Minibinder designs against the ABC transporter domain of multidrug resistance-associated protein 5

The target is the ABC transporter domain of multidrug resistance-associated protein 5 from Caenorhabditis elegans.

Target sequence: PTENEVIVVETPVFTCSFDKLSIKRGEHIAVIGAVGCGKSAILKAISGHMFTTDDALSVDRSQTVYVPQKAWIFNGTVQDNILFGDKMNSERYYKAVNGCQLTEDLTTLSVGDRTEVGERGATLSGGQKARVALARAVFQTKNLYLFDDIFASLDKKVANKIHEEIIQKLLKKKALMMVTNNMELLHHFDRVLFVEGGNIVADGNHDILYEKNDAYKTFVDA

Starting binder sequence: MSKEQVRRFFKMLAENMSEQEDLEDVLIFLAPQLNDESHEVFKELVRQYEKENGVILPSFRYFL

Computed backbone of the complex, before any changes:
């Protein structure tokens, strides 16, 4: 025991900011703000605290999945990493694999998705790890998806294709909240949350916020 | 996940994680997937890990 014993730093300010946030079924929300402003903490708090309003998602944590920016891979096959202990379902599995643009990557691996990965197996690139982690979340088939800057390690062409196939198609009818630094994607979201200092300082349609909120416009244009 | 799967999975993760932050991110993903029985097993495994390694996993405390 040392001075390293820590209460979650973002809780006091962040929790107060989130007591009133609601997410509707099928609603896609982008979260933007400066590095270190509390964006990841917002997603993590939502993972533990869900509420229901008119037409809002009735959510418990068992129906929420969170994907961090730094993808994690455990020792096992690629298939093991995607199934994550769940029973195989070929339709769900291949939708996740194909939507995350993993199909070609798997054909180049020695035994496809049965290839061992992690510390004792084949080395995945950061972009491959990110796509495997995303496929894992998609395979879970939940009601609320929380994505923390998941395209950061991907080139733009791949990221755009995955956004189209996963976000706009496969998860179209699901509630979704995504931290992103790609301002070109904001048009695809129903709402944008602009975060400063651990607080949501703007919440609304991208086009409206861009026109009417000077701080928002300045941030997006920077 | 069953109790036995949770014990096996947690041991594998704890032995193979290179950083405490990686373990926290996995735990945040895993905790919502647990049922009542496996959740209790999971809480004990986290407490044991914290005690054995002299650390606190703040994100997990927040979600439990």
């Amino acid at each position: 025991p040392t001075e390293n014993e820590v209460i979650v730093v973002e809780t006091p300010v962040f929790t107060c900011s989130f007591d009133k946030l609601s997410i509707k079924r099928g609603e896609h929300i982008a979260v933007i703000g400066a590095v270190g402003c509390g964006k990841s903490a917002i997603l993590k708090a939502i993972s533990g605290h869900m509420f229901t309003t008119d037409d809002a998602l009735s959510v418990d944590r068992s129906q929420t999945v969170y994907v961090p920016q730094k993808a994690w891979i455990f020792n096992g096959t690629v298939q093991d990493n995607i199934l994550f202990g769940d029973k195989m379902n070929s339709e769900r599995y291949y939708k996740a694999v194909n939507g995350c643009q993993l199909t070609e990557d798997l054909t180049t691996l020695s035994v496809g998705d049965r290839t061992e990965v992690g510390e004792r197996g084949a080395t995945l690139s950061g972009g491959q790890k990110a796509r495997v982690a995303l496929a894992r979340a998609v395979f879970q088939t939940k009601n609320l998806y929380l994505f923390d800057d998941i395209f950061a390690s991907l080139d733009k062409k791949v990221a755009n294709k995955i956004h189209e196939e996963i976000i706009q198609k496969l998860l179209k009818k699901k509630a979704l909240m995504m931290v992103t630094n790609n301002m070109e994607l904001l048009h695809h979201f129903d709402r944008v949350l602009f975060v400063e200092g651990g607080n949501i300082v703007a919440d609304g349609n991208h086009d409206i916020l861009y026109e009417k909120n000077d701080a928002y416009k300045t941030f997006v244009d920077a | 996940m069953s109790k036995e799967q949770v014990r096996r999975f947690f041991k594998m993760l704890a032995e193979n994680m290179s950083e405490q932050e990686d373990l926290e991110d996995v735990l945040i993903f895993l905790a919502p997937q647990l049922n009542d029985e496996s959740h209790e097993v999971f809480k004990e495994l986290v407490r044991q890990y914290e005690k054995e390694n002299g650390v606190i996993l703040p994100s997990f405390r927040y979600f439990l």

All structures and outcomes here are computed rather than measured, with each effect judged by comparing predicted interfaces.

1. Problem: What does P32Q, in helix 2, do to the starting binder? Solution: It is predicted to improve binding greatly. The model cannot place the starting binder with confidence, whereas Q32 rests against target T64 and V65 and hydrogen-bonds to the backbone of target Y66, while its own backbone bonds to target K142. Replacing proline probably both regularizes the helix and supplies a useful amide. This becomes the working design.

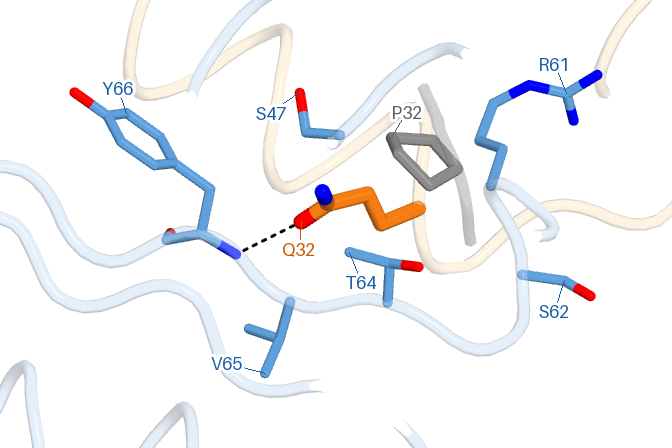
P32Q beside target S47, R61, S62, T64, V65 and Y66, with the old side chain gray, the new one orange and target residues blue. Throughout, dashed lines are the polar contacts of just the one model drawn; the text counts only contacts that most of the models share.

2. Problem: How does R61E, in the binder's C-terminal loop, compare with the working design? Solution: Predicted affinity is about the same. Binder R61 only grazes target E10, and glutamate finds no lasting partner. The backbone of binder A31 gains a hydrogen bond to the target's own R61, without evident benefit. The swap is not kept.

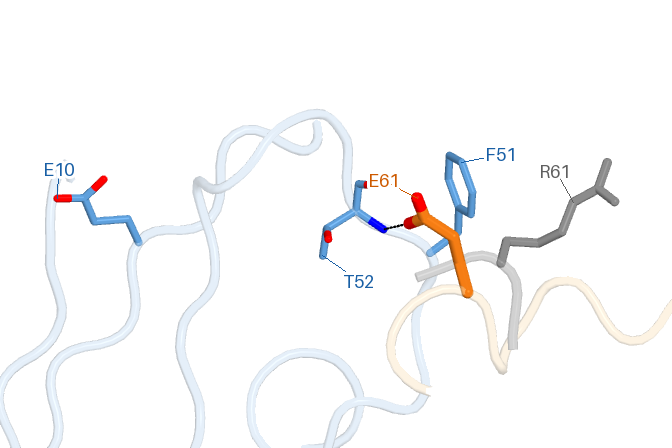
Binder swap R61E with target E10, F51 and T52.

3. Problem: What follows from I28Y in helix 2? Solution: The design is predicted to bind worse. Isoleucine lies against target K44 and Y66, while tyrosine meets target S47, G48 and H49, bonding to the S47 backbone. Binder Q33 gains a hydrogen bond to target Q140, but binder Q32 loses target V65 and trades its bond to the Y66 backbone for one to that of T64. The larger ring may disturb the fit of Q32, and I28 stays.

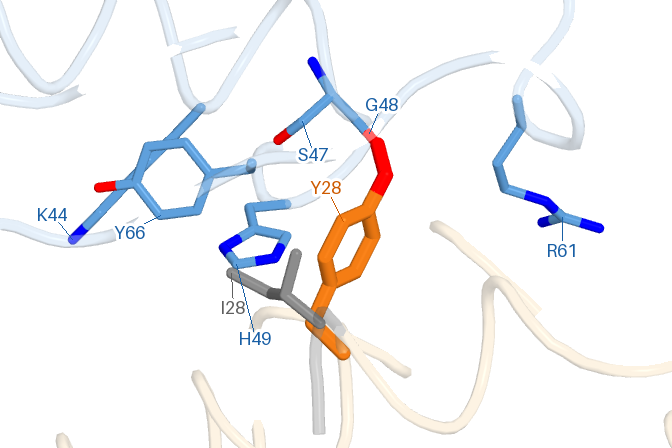
I28Y among target K44, S47, G48, H49, R61 and Y66.

4. Problem: What happens with R61K in the binder's C-terminal loop? Solution: It performs about as well as the working design in silico. Lysine keeps the positive charge but gives up the faint touch on target E10 and settles on nothing else. As glutamate also makes little difference, charge here seems unimportant. Arginine is retained.

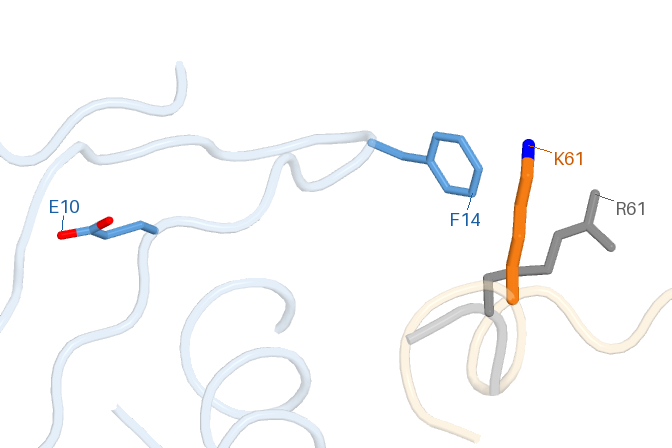
Binder swap R61K with target E10 and F14.

5. Problem: How does F9H, in helix 1, fare? Solution: Predicted affinity is lower. Phenylalanine covers target F84 and G85, whereas histidine reaches only F84. A smaller, more polar ring is probably a poorer match for this nonpolar patch. The working design keeps F9.

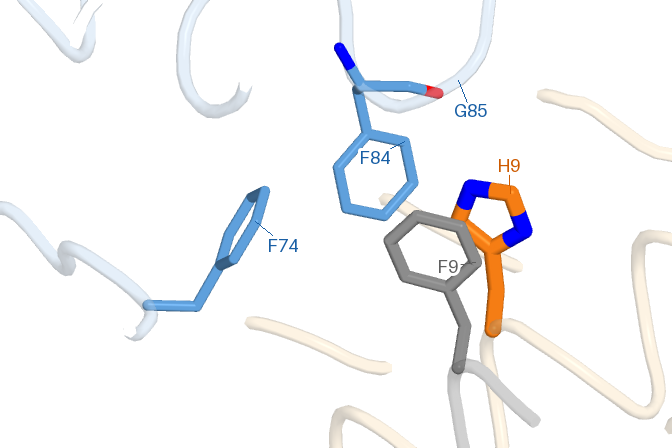
F9H near target F74, F84 and G85.

6. Problem: What is the effect of Q33Y, at the end of helix 2? Solution: The design is far less likely to bind, by the model. Both side chains contact target F84 and Q140. Tyrosine adds hydrogen bonds to target D86 and Q140, but glutamine's bond to target K142 disappears, as does the one between the binder's Q32 backbone and K142. The new bonds apparently cannot make up for the altered fit, and the swap is dropped.

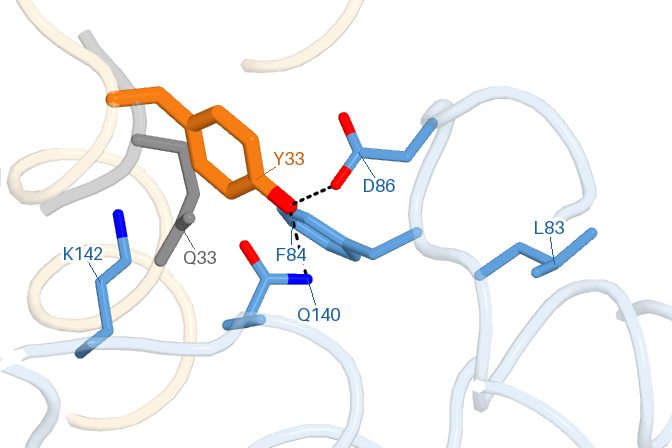
Q33Y with target L83, F84, D86, Q140 and K142.

7. Problem: What does V26D do in helix 2? Solution: It is predicted to impair binding severely. Valine sits against target W72, and with aspartate the binder has no reliable placement. Burying a carboxylate against the indole ring would cost it favorable contact with water, which may explain the loss. The working design is unchanged.

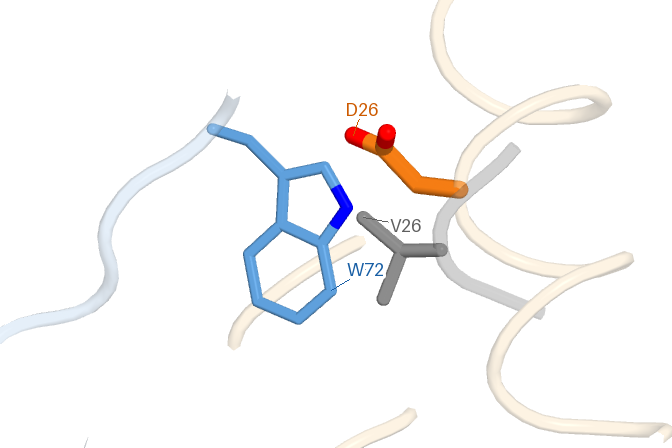
V26D beside target W72.

8. Problem: How does Q5T/Y62L, in helix 1 and the C-terminal loop, compare? Solution: Predicted binding is essentially unchanged. Binder Q5 only brushes target G85, and threonine holds no steady contact. Binder Y62 touches target I7 and V9 and bonds to the backbone of V8 and V9, while leucine meets target T52 as the binder shifts position. The contacts do not explain why losing those bonds costs so little. Neither swap is carried forward.

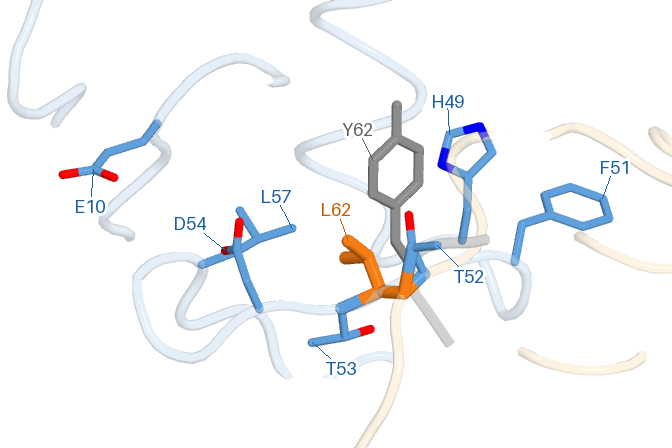
Y62L with target E10, H49, F51, T52, T53, D54 and L57.

9. Problem: What comes of L30S in helix 2? Solution: The design underperforms by a wide margin in silico. Leucine leans on target F84, and with serine the model finds no convincing arrangement of the complex. A short, polar side chain probably leaves that aromatic ring poorly covered. L30 stays.

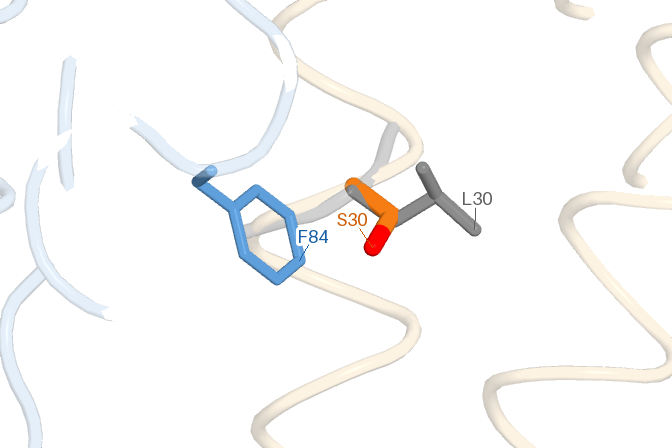
L30S beside target F84.

10. Problem: How does L30P fare at the same position? Solution: It is predicted to bind far worse. Leucine's contact with target F84 again gives way to an uncertain placement. Like serine, proline lacks leucine's nonpolar reach, and it may also distort the helix because it cannot donate a backbone hydrogen bond. The swap is set aside.

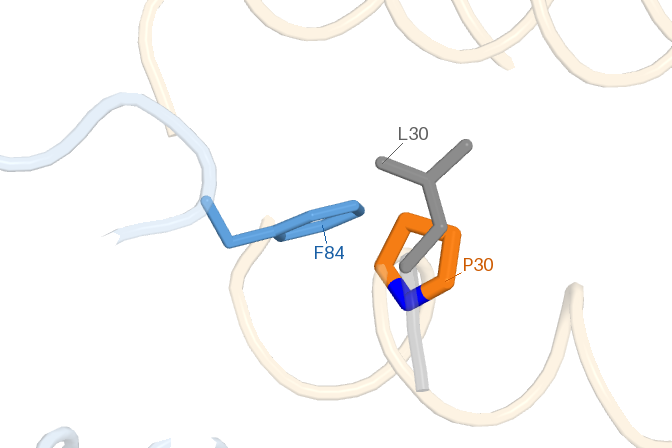
L30P beside target F84.

11. Problem: What happens with Q33F in helix 2? Solution: Predicted affinity is much lower. Phenylalanine still touches target F84 and Q140 but cannot hydrogen-bond to K142. Elsewhere, binder F9 loses target G85, binder L13 loses target F74, and binder Q32 loses its bond to target Y66. Taken with Q33Y, this suggests that the site prefers a slim partner for K142 to a bulky ring. Q33 remains.

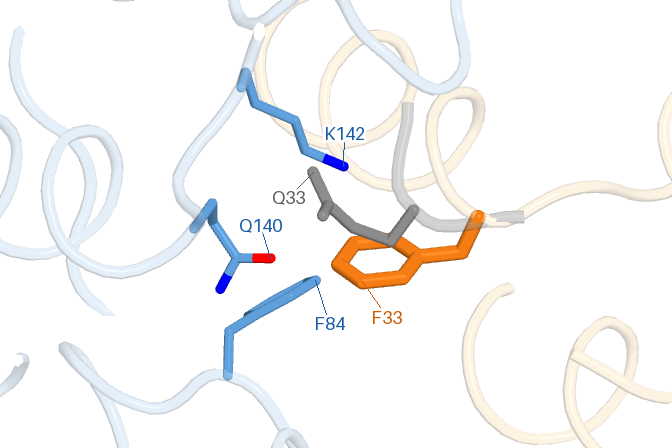
Q33F with target F84, Q140 and K142.

12. Problem: What is the effect of D22I, at the start of helix 2? Solution: The design is predicted to bind better. Aspartate forms a salt bridge with target K70, and isoleucine stays in contact without the charge, perhaps favoring the lysine's hydrocarbon stem. Hydrogen bonds also appear from binder N16 to the backbone of target N75, and between the backbones of binder A31 and L34 and target R61. D22I joins the working design.

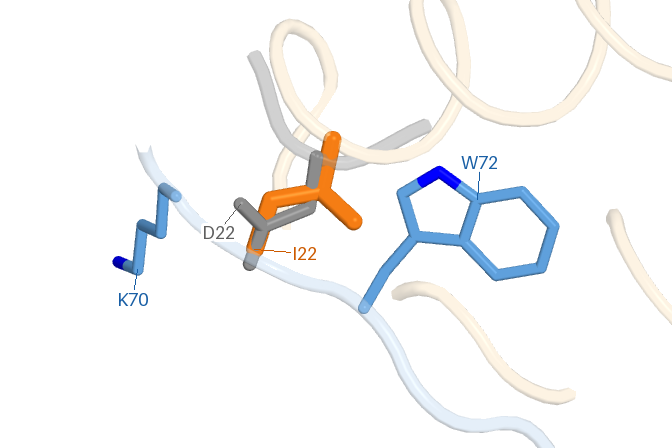
D22I near target K70 and W72.

13. Problem: What follows from V26A in helix 2? Solution: It outperforms the working design in silico. Alanine touches target W72 as valine does, and its smaller size may let the surroundings settle closer. Binder M17 now reaches W72, and binder F63 meets target R61. At target K70, binder E21 takes over the salt bridge from E19 and I22 loses contact, while binder A31 loses its bond to target R61. The swap is kept.

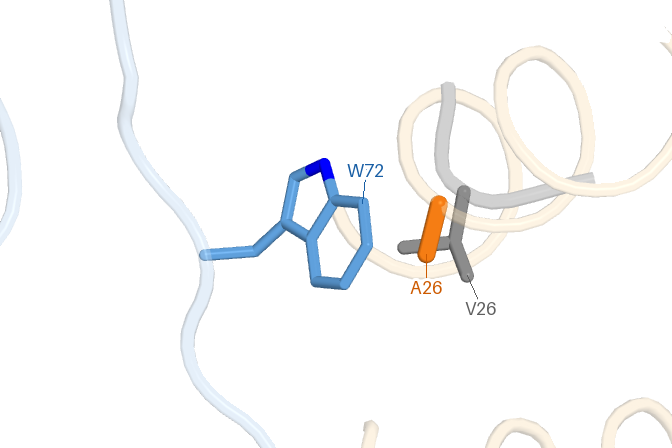
V26A beside target W72.

14. Problem: What does A26L do at that position? Solution: By the model, binding becomes far less likely. Alanine fits against target W72, but the leucine version cannot be placed with confidence. Since alanine also beats valine, the likely difficulty is too little room, even for a nonpolar side chain. A26 stays.

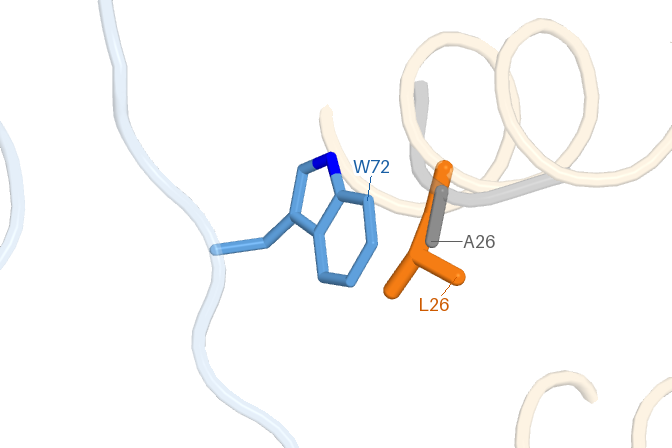
A26L beside target W72.

15. Problem: How does D25V/A26G, in helix 2, fare? Solution: The pair is predicted to impair binding greatly. Binder D25 forms a salt bridge with target K44 and touches P68, and binder A26 meets target W72. With both replaced, no dependable complex emerges. The lost charge, the lost methyl group or glycine's flexibility could each contribute, and this design cannot separate them. Neither swap is kept.

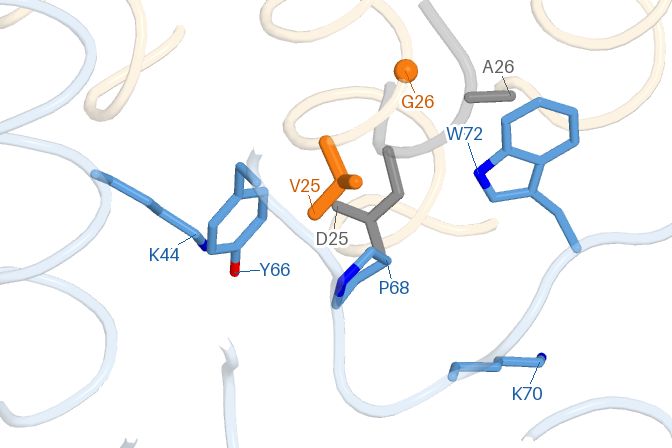
D25V/A26G with target K44, Y66, P68, K70 and W72.

16. Problem: What comes of N16Q/L34A, in helix 1 and the loop after helix 2? Solution: Predicted affinity is higher. Glutamine keeps asparagine's contact with target N75 and the bond to its backbone, but loses the other N75 bond and the contact with target F74. Binder L34 only skims target S62, and A34 bonds through its backbone to target R61. Binder E19 and I22 return to target K70 in place of E21, and binder A31 regains target R61, while binder L13 and M17 leave target F84 and F74, respectively. The gain may reflect this broader resettling, and neither swap can be credited alone. Both are carried forward.

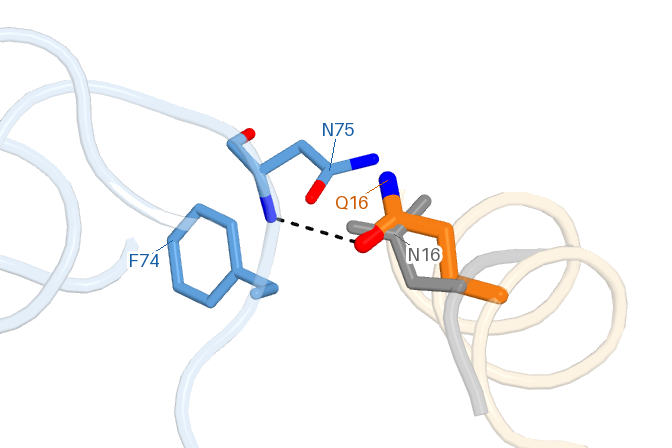
N16Q near target F74 and N75.

The best design overall is design 16, which carries N16Q/D22I/V26A/P32Q/L34A. It is predicted to bind far better than the starting binder, and its interface is modelled with confidence.

Final binder sequence: MSKEQVRRFFKMLAEQMSEQEILEDALIFLAQQANDESHEVFKELVRQYEKENGVILPSFRYFL

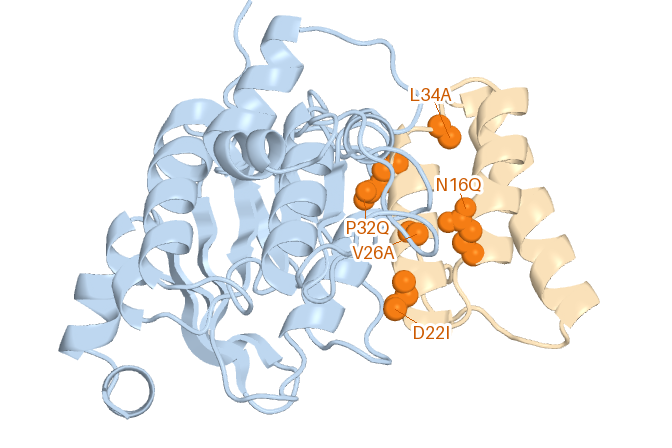
The whole final complex, with the target pale blue, the binder pale orange and side chains that differ from the start as orange spheres.

The predictions favor a binder whose helix 2 carries the interface, pairing nonpolar contacts with well-placed amides. Glutamine at binder position 32 bonds to the target backbone at S47 and Y66, and glutamine at 33 bonds to target K142. Target F84 is best served by sizeable nonpolar side chains, here binder F9 and L30, while binder I28 suits target Y66. Binder F29, never varied, spans target V65, W72, F84, R136 and Q140. Opposite target W72, alanine is the best residue tried at position 26.

Around this core, the model prefers isoleucine to aspartate at binder position 22, with binder E19 supplying the charge for target K70. It also favors binder Q16 and A34 as a pair. The salt bridge from binder D25 to target K44 looks worth keeping, though D25 is never changed alone. Binder position 61 tolerates either charge.

On the binder, the predictions argue against proline at 30 or 32, tyrosine at 28, aromatic rings at 33, smaller polar residues at 9 or 30, and bulk or negative charge at 26.